Researcher: The target is 2-C-methyl-D-erythritol 2,4-cyclodiphosphate synthase from Petrotoga mobilis: MLKIGFGYDVHPFAENRRLILGGVVINHPKGYGLLGHSDGDVFFHALIDSLLGMCGLGSIGEYFPESKEFENISSSILLEKTIDLINKRYIVKINNIDVVIISKSVNISSITGQIKNNTSCILNLEVSRINLKGKSGNGLGVGGNDQGIEVYCTILGEIDEI

The starting design is an 80-residue minibinder: NEEKKEIKKLLEESEKLAKESLEILKEIGAKDDEVENVAEAVETLQEMNEDEEALVNLDAVKIMLKKYKKLKKRVEELAQ

Predicted starting complex, target first:
């Protein structure tokens, strides 16, 4: 059965944190990372939500609450846990993933290749099925006012019961 | 630094496992789709290993390595 999923996430910038997007460590011009209970990987958070939504399994916070267990956890580990949880219930074949990333200060176009390659390997999904669109936000919203990074993630896949 | 060296080592091991798996799949006459999927994974890993400016974080690389160890084991069992 064909299903779509959609995920949105936003995290504010913070000092003394690494900037991680799609499991890739990035140097922010001012040395910022993203604030979060986990490692703040807003790309993987939106991807996790889109995966859960495609399967009708709710949202990331239901499985990974802001507890001691998940403090500073790598979002790559959260993504792996999400895939394992889904595969216990469903046979999932991802068709494609399409993403908008909004940031004024981070040049998304310069890092899309690395993010796509990492996501491709973790999901075992052909790079050509992953598309990233970087937007400046044009001075509007959280991303456009350079307060953080926003991500919108859509996913299409085929879902069958085990 | 030490983390960067470990990431590089694990990425190189992942590429090796994927290449070995691809060669076995070709030898046993696996389906074209499976061969093509693994071949693309090898190319992607090669690109990541050649890129000196960006780093996949350590936990992401550990996940990749686990996946390619499982792939190699499965492919070896199919070849028996």

How does it sit?

Modeller: The structures and changes in binding described here are all predicted, not measured. The binder's helix 2 lies against the target's Asn117, Cys121 and Glu126. The following loop touches target Gln114 and forms backbone hydrogen bonds with Gly23 and Val25. Helix 3 rests on the target around Ile77, Glu80 and Ile122.

Researcher: The first trial changes binder Glu40 to Arg and Ala54 to Glu. What happens?

Modeller: Glu40, in helix 2, sits by the like-charged target Glu126, and Ala54, in the loop, rests on target Gln114. The modelled interface improves slightly, making this the current lead. Arg40 forms a salt bridge with Glu126, while Glu54 only grazes Gln114. Neither substitution can be credited alone.

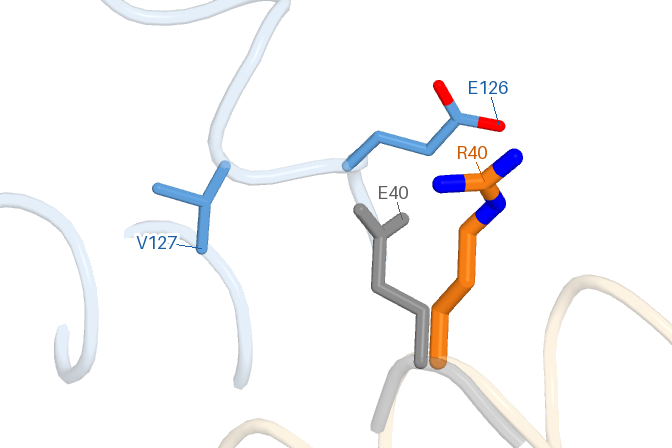
Glu40 to Arg beside target Glu126 and Val127, with the old side chain gray, the new one orange and target residues blue. Only one of the repeated predictions is pictured each time, with dashes for its possible hydrogen bonds; the text goes by what most predictions agree on, which may be fewer bonds.

Researcher: What about Lys67 to Tyr, in helix 3?

Modeller: Lys67 touches target Ile122 and hydrogen-bonds to its backbone. The modelled interaction is essentially unchanged, so Lys67 stays. The tyrosine lies against target Cys121 and Asn124, but binder Arg40 loses its salt bridge, perhaps offsetting that packing.

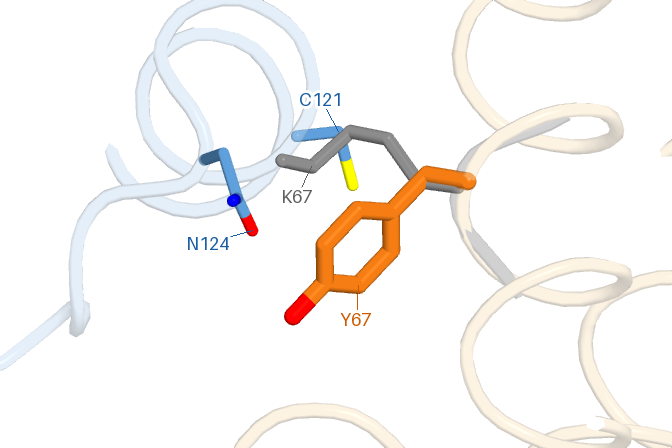
Lys67 to Tyr, with target Cys121 and Asn124.

Researcher: And Arg40 to Lys with Lys67 to Asn?

Modeller: The old residues engage target Glu126 and Ile122, respectively. The modelled interface deteriorates, and both substitutions are dropped. Lys40 keeps the salt bridge and Asn67 bonds to the target backbone at Cys121 and Ile122, so the contacts offer no clear explanation.

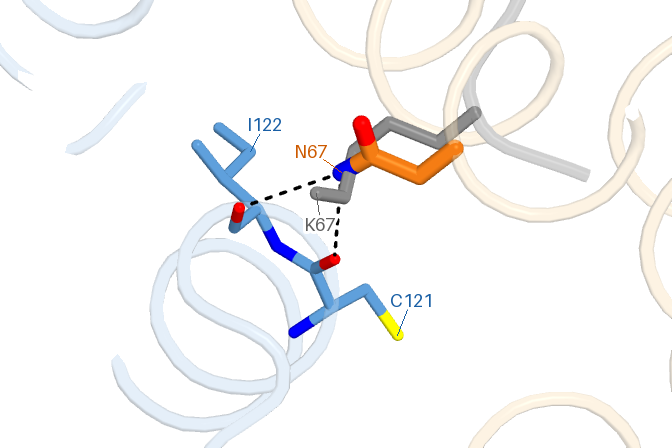
Lys67 to Asn, with target Cys121 and Ile122.

Researcher: Suppose Arg40 to Lys comes with Leu55 to Glu.

Modeller: Arg40 pairs with target Glu126, while the backbone of Leu55, in the loop, bonds to target Val25 and Gln114. The modelled interaction gets weaker, so the current lead stands. The salt bridge survives, but the binder shifts and Glu55's backbone bonds to target Asn117 instead. Losing the loop's pairing with target Gly23 and Val25 may be the cost.

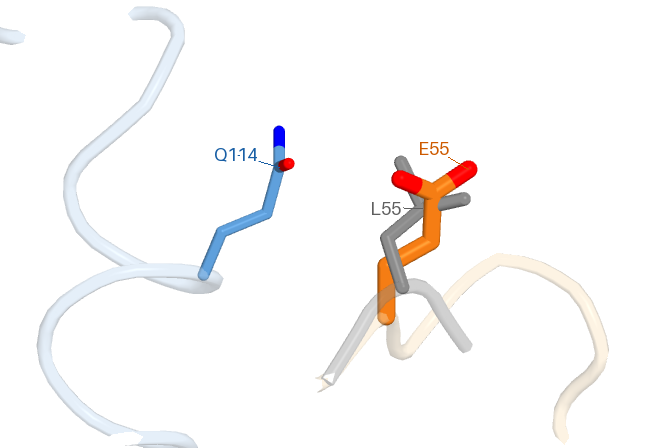
Leu55 to Glu, with target Gln114.

Researcher: What about Glu54 to Tyr with Leu55 to Glu?

Modeller: Glu54 hardly reaches target Gln114, and Leu55 lies along target Val25. The modelled interface improves greatly, and both are carried forward. Tyr54 packs against target Gln114 and Asn118 and hydrogen-bonds to the latter, while Glu55 keeps the backbone pairing with Val25. A ring with a hydroxyl plausibly suits these amides, though the trial does not isolate it.

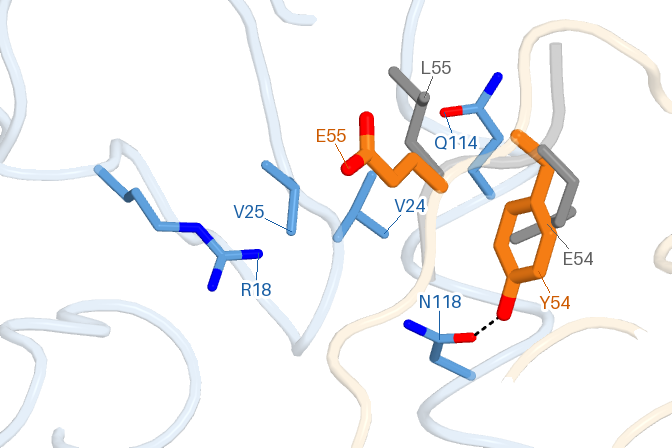
Glu54 to Tyr and Leu55 to Glu, with target Val25, Gln114 and Asn118.

Researcher: How do Glu55 to Ile and Asn57 to Gln fare?

Modeller: These loop residues pair with the target backbone at Val25 and Gly23, and Asn57 also bonds to target Ser74. The modelled interaction weakens, and neither is kept. Both pairings persist and Gln57 adds bonds to target Asp39 and Ser76, but binder Tyr54 loses its bond to target Asn118, which may outweigh them.

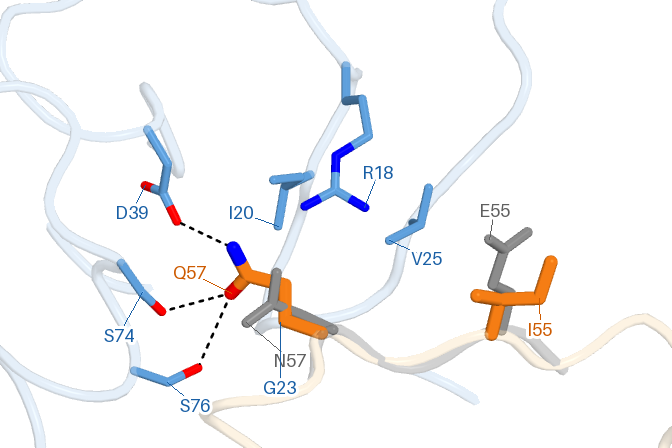
Glu55 to Ile and Asn57 to Gln, with target Gly23, Val25, Asp39 and Ser74.

Researcher: And Tyr68 to Arg, in helix 3?

Modeller: Tyr68 only brushes target Cys121. The modelled interaction gets stronger, and Arg68 joins the current lead. It hydrogen-bonds to target Asn124 and the backbone of Cys121, probably because its long side chain brings several donors within reach.

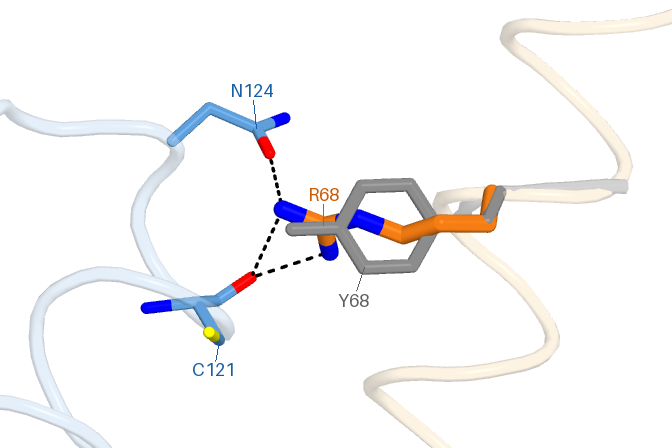
Tyr68 to Arg, with target Cys121 and Asn124.

Researcher: What does Met48 to Phe do?

Modeller: Met48, in helix 2, nestles against target Asn117 and Cys121. The modelled interface deteriorates sharply, so methionine stays. The phenylalanine meets target Gln114 instead, and binder Leu45 also leaves Cys121. A rigid ring seems unable to fit where the flexible chain does.

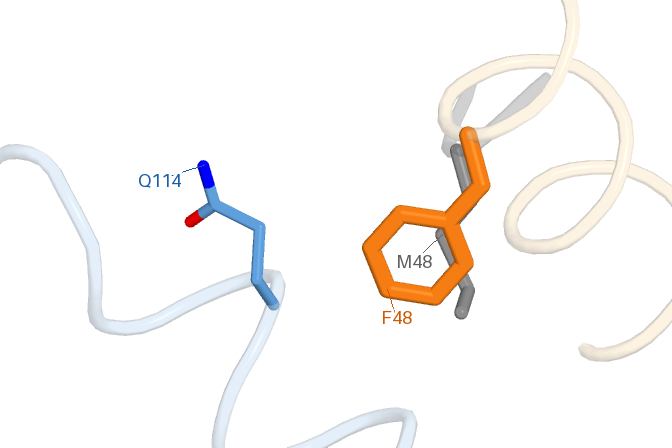
Met48 to Phe, with target Gln114.

Researcher: And Thr44 to Glu with Asp51 to Arg?

Modeller: Thr44, in helix 2, touches target Asn117, and Asp51, in the loop, bonds to target Gln114. The modelled interaction gets much weaker, and the pair is discarded. Glu44 bonds to Asn117, but Arg51 finds no lasting partner. The lost bond and disturbed helix 2 packing could both contribute.

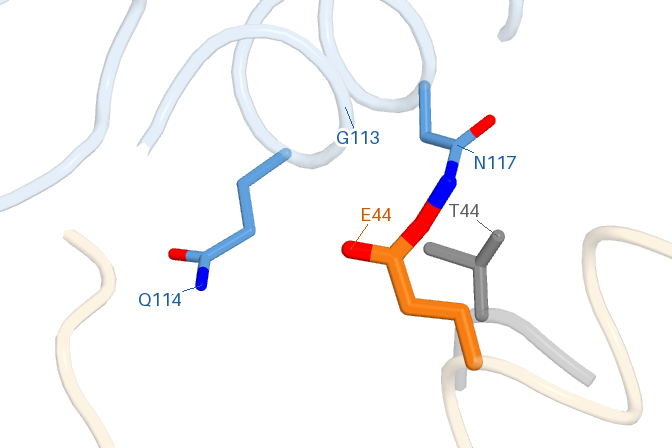
Thr44 to Glu, with target Gly113, Gln114 and Asn117.

Researcher: What about Ala41 to Leu, in helix 2?

Modeller: Ala41 has no consistent contact with the target. The modelled interface improves, and Leu41 is kept. It lightly touches target Ser120, Cys121 and Asn124, perhaps filling spare room, while binder Lys67 gains a salt bridge with target Glu80.

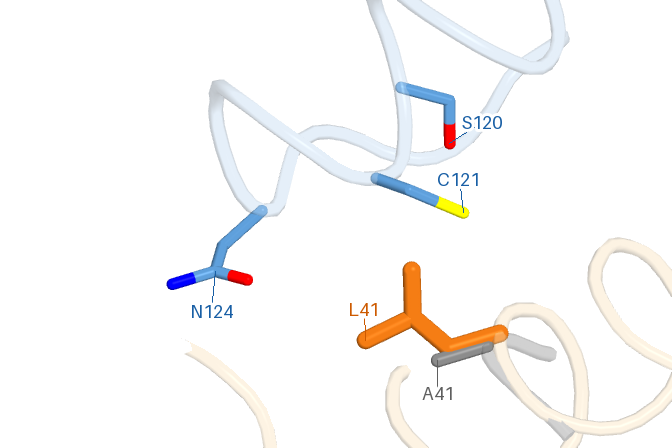
Ala41 to Leu, with target Ser120, Cys121 and Asn124.

Researcher: How does Glu55 to Phe compare?

Modeller: Glu55 holds target Val25 backbone to backbone. The modelled interaction gets weaker, so Glu55 remains. The phenylalanine keeps that bond and lies against target Arg18 and Val25. However, binder Asp51 loses its bond to target Gln114 and binder Tyr54 its packing against target Asn118, suggesting the ring unsettles the loop.

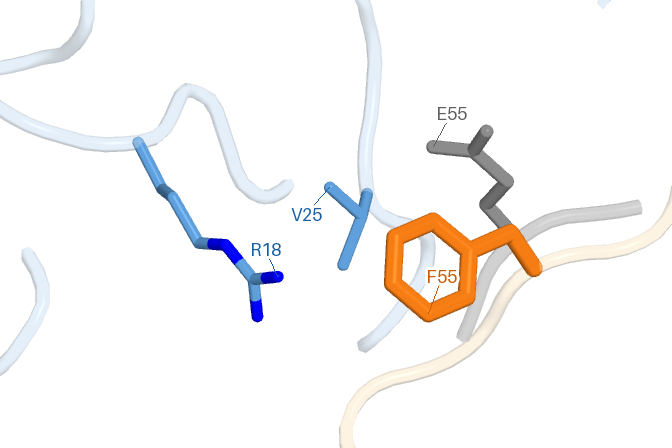
Glu55 to Phe, with target Arg18 and Val25.

Researcher: And Tyr54 to Thr with Arg68 to Trp?

Modeller: Tyr54 engages target Gln114 and Asn118, and Arg68 bonds to target Cys121 and Asn124. The modelled interface deteriorates greatly, and the current lead stands. Thr54 bonds to Gln114 but misses Asn118, and Trp68 makes no stable contact. Either loss could be responsible.

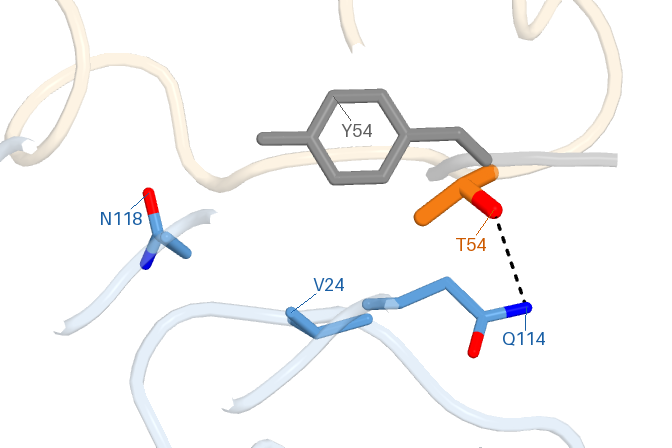
Tyr54 to Thr, with target Val24, Gln114 and Asn118.

Researcher: What happens with Leu41 to Gln?

Modeller: Leu41 skims target Ser120, Cys121 and Asn124. The modelled interface holds about level, and leucine stays. Glutamine just brushes Asn124, so size may matter more here than hydrophobicity.

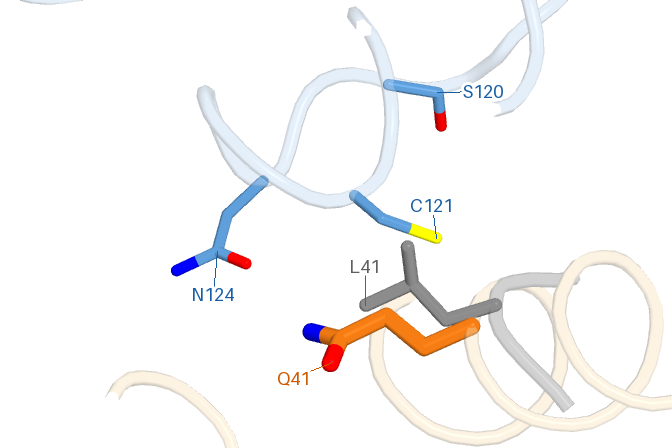
Leu41 to Gln, with target Ser120, Cys121 and Asn124.

Researcher: And Arg40 to Asp?

Modeller: In the current lead, Arg40 rests against target Glu126 without a salt bridge. The modelled interaction gets slightly stronger, and Asp40 is adopted. It still touches Glu126 and bonds to the backbone of target Val127, while binder Asn37 gains a bond to Glu126. Hydrogen-bond geometry apparently counts for more here than charge.

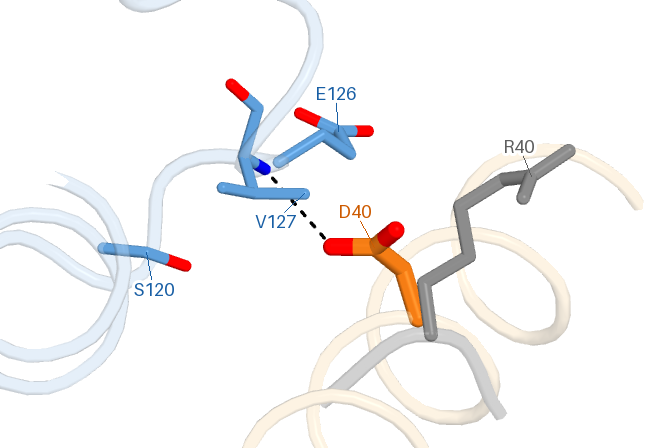
Arg40 to Asp, with target Ser120, Glu126 and Val127.

Researcher: What about Asn37 to Tyr, in helix 2?

Modeller: Asn37 touches and bonds to target Glu126. The modelled interaction stays about the same, so Asn37 is retained. Tyrosine lies against target Asn124 and Glu126, seemingly an even trade of a hydrogen bond for packing.

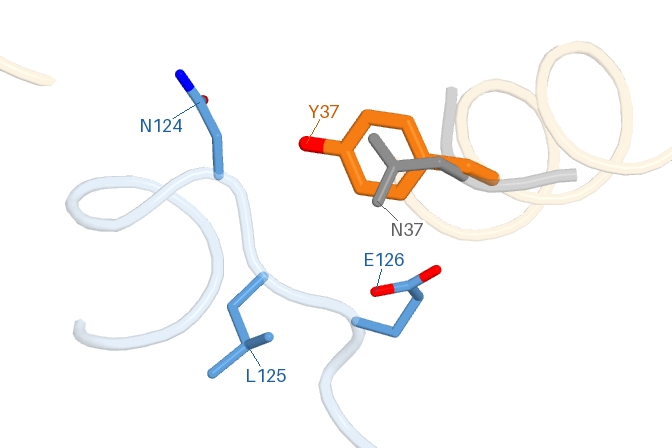
Asn37 to Tyr, with target Asn124, Leu125 and Glu126.

Researcher: How does Arg68 to Val fare?

Modeller: Arg68 bonds to target Asn124 and the Cys121 backbone. The modelled interaction becomes far weaker, so arginine stays. Valine makes no lasting contact, presumably being too short and lacking side-chain donors, and binder Asn37 and Asp40 come away from target Glu126.

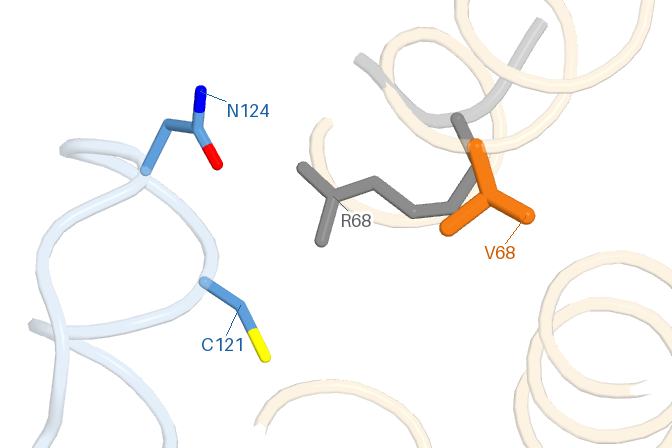
Arg68 to Val, with target Cys121 and Asn124.

Researcher: And Asn57 to Gln by itself?

Modeller: Asn57 bonds to target Gly23 and Ser74. The modelled interface improves slightly, and Gln57 enters the current lead. It keeps the Gly23 pairing, touches target Ile20 and bonds to target Asp39, probably thanks to its extra methylene, while binder Asp59 picks up the Ser74 bond. The earlier setback may therefore reflect binder Ile55 or the different surrounding design.

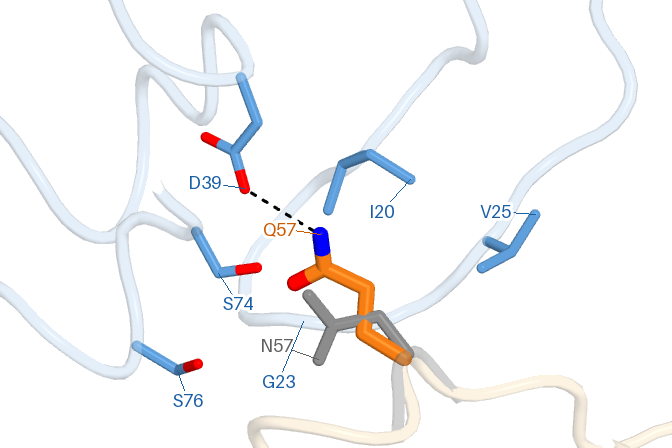
Asn57 to Gln, with target Ile20, Gly23, Asp39 and Ser74.

Researcher: What about Thr44 to Val with Asp59 to Asn?

Modeller: Thr44 sits against target Asn117 and Cys121. Asp59, in helix 3, bonds to target Ser74 and touches target Ile77. The modelled interface deteriorates severely, and neither is kept. The binder can no longer be placed reliably, so contacts cannot explain the result or separate the substitutions.

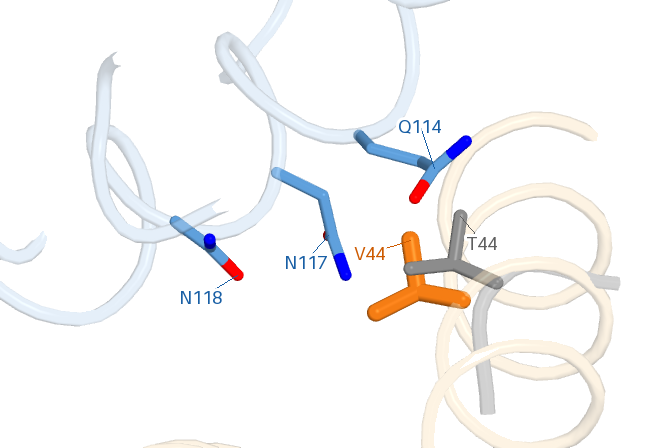
Thr44 to Val, with target Gln114, Asn117 and Asn118.

Researcher: Which design is best overall?

Modeller: The one carrying Glu40 to Asp, Ala41 to Leu, Ala54 to Tyr, Leu55 to Glu, Asn57 to Gln and Tyr68 to Arg. Its modelled interface is confidently predicted and greatly improved over the start.

Its sequence is: NEEKKEIKKLLEESEKLAKESLEILKEIGAKDDEVENVADLVETLQEMNEDEEYEVQLDAVKIMLKKRKKLKKRVEELAQ

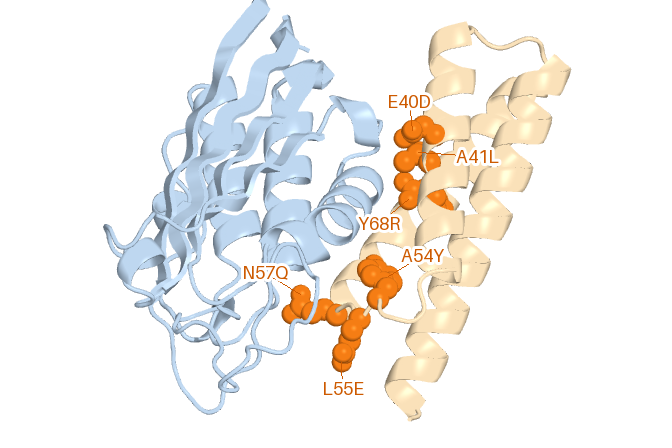
The final complex, with the target pale blue, the binder pale orange and side chains that differ from the start as orange spheres.

Researcher: What does this target want from a binder?

Modeller: The predictions favor a long hydrogen-bond donor, arginine, at binder position 68, reaching target Cys121 and Asn124. In the loop they favor Tyr54 against target Gln114 and Asn118 together with Glu55, a gain seen only as a pair. Positions 55 and 57 should keep their backbone pairing with target Val25 and Gly23, with glutamine slightly preferred at 57. In helix 2 they favor flexible Met48 against target Asn117 and Cys121, a leucine-sized residue at 41 and, marginally, aspartate at 40.

They disfavor phenylalanine at 48 or 55 and valine at 68. Binder Thr44, Asp51 and Asp59 are safest left alone, although that evidence comes only from paired substitutions.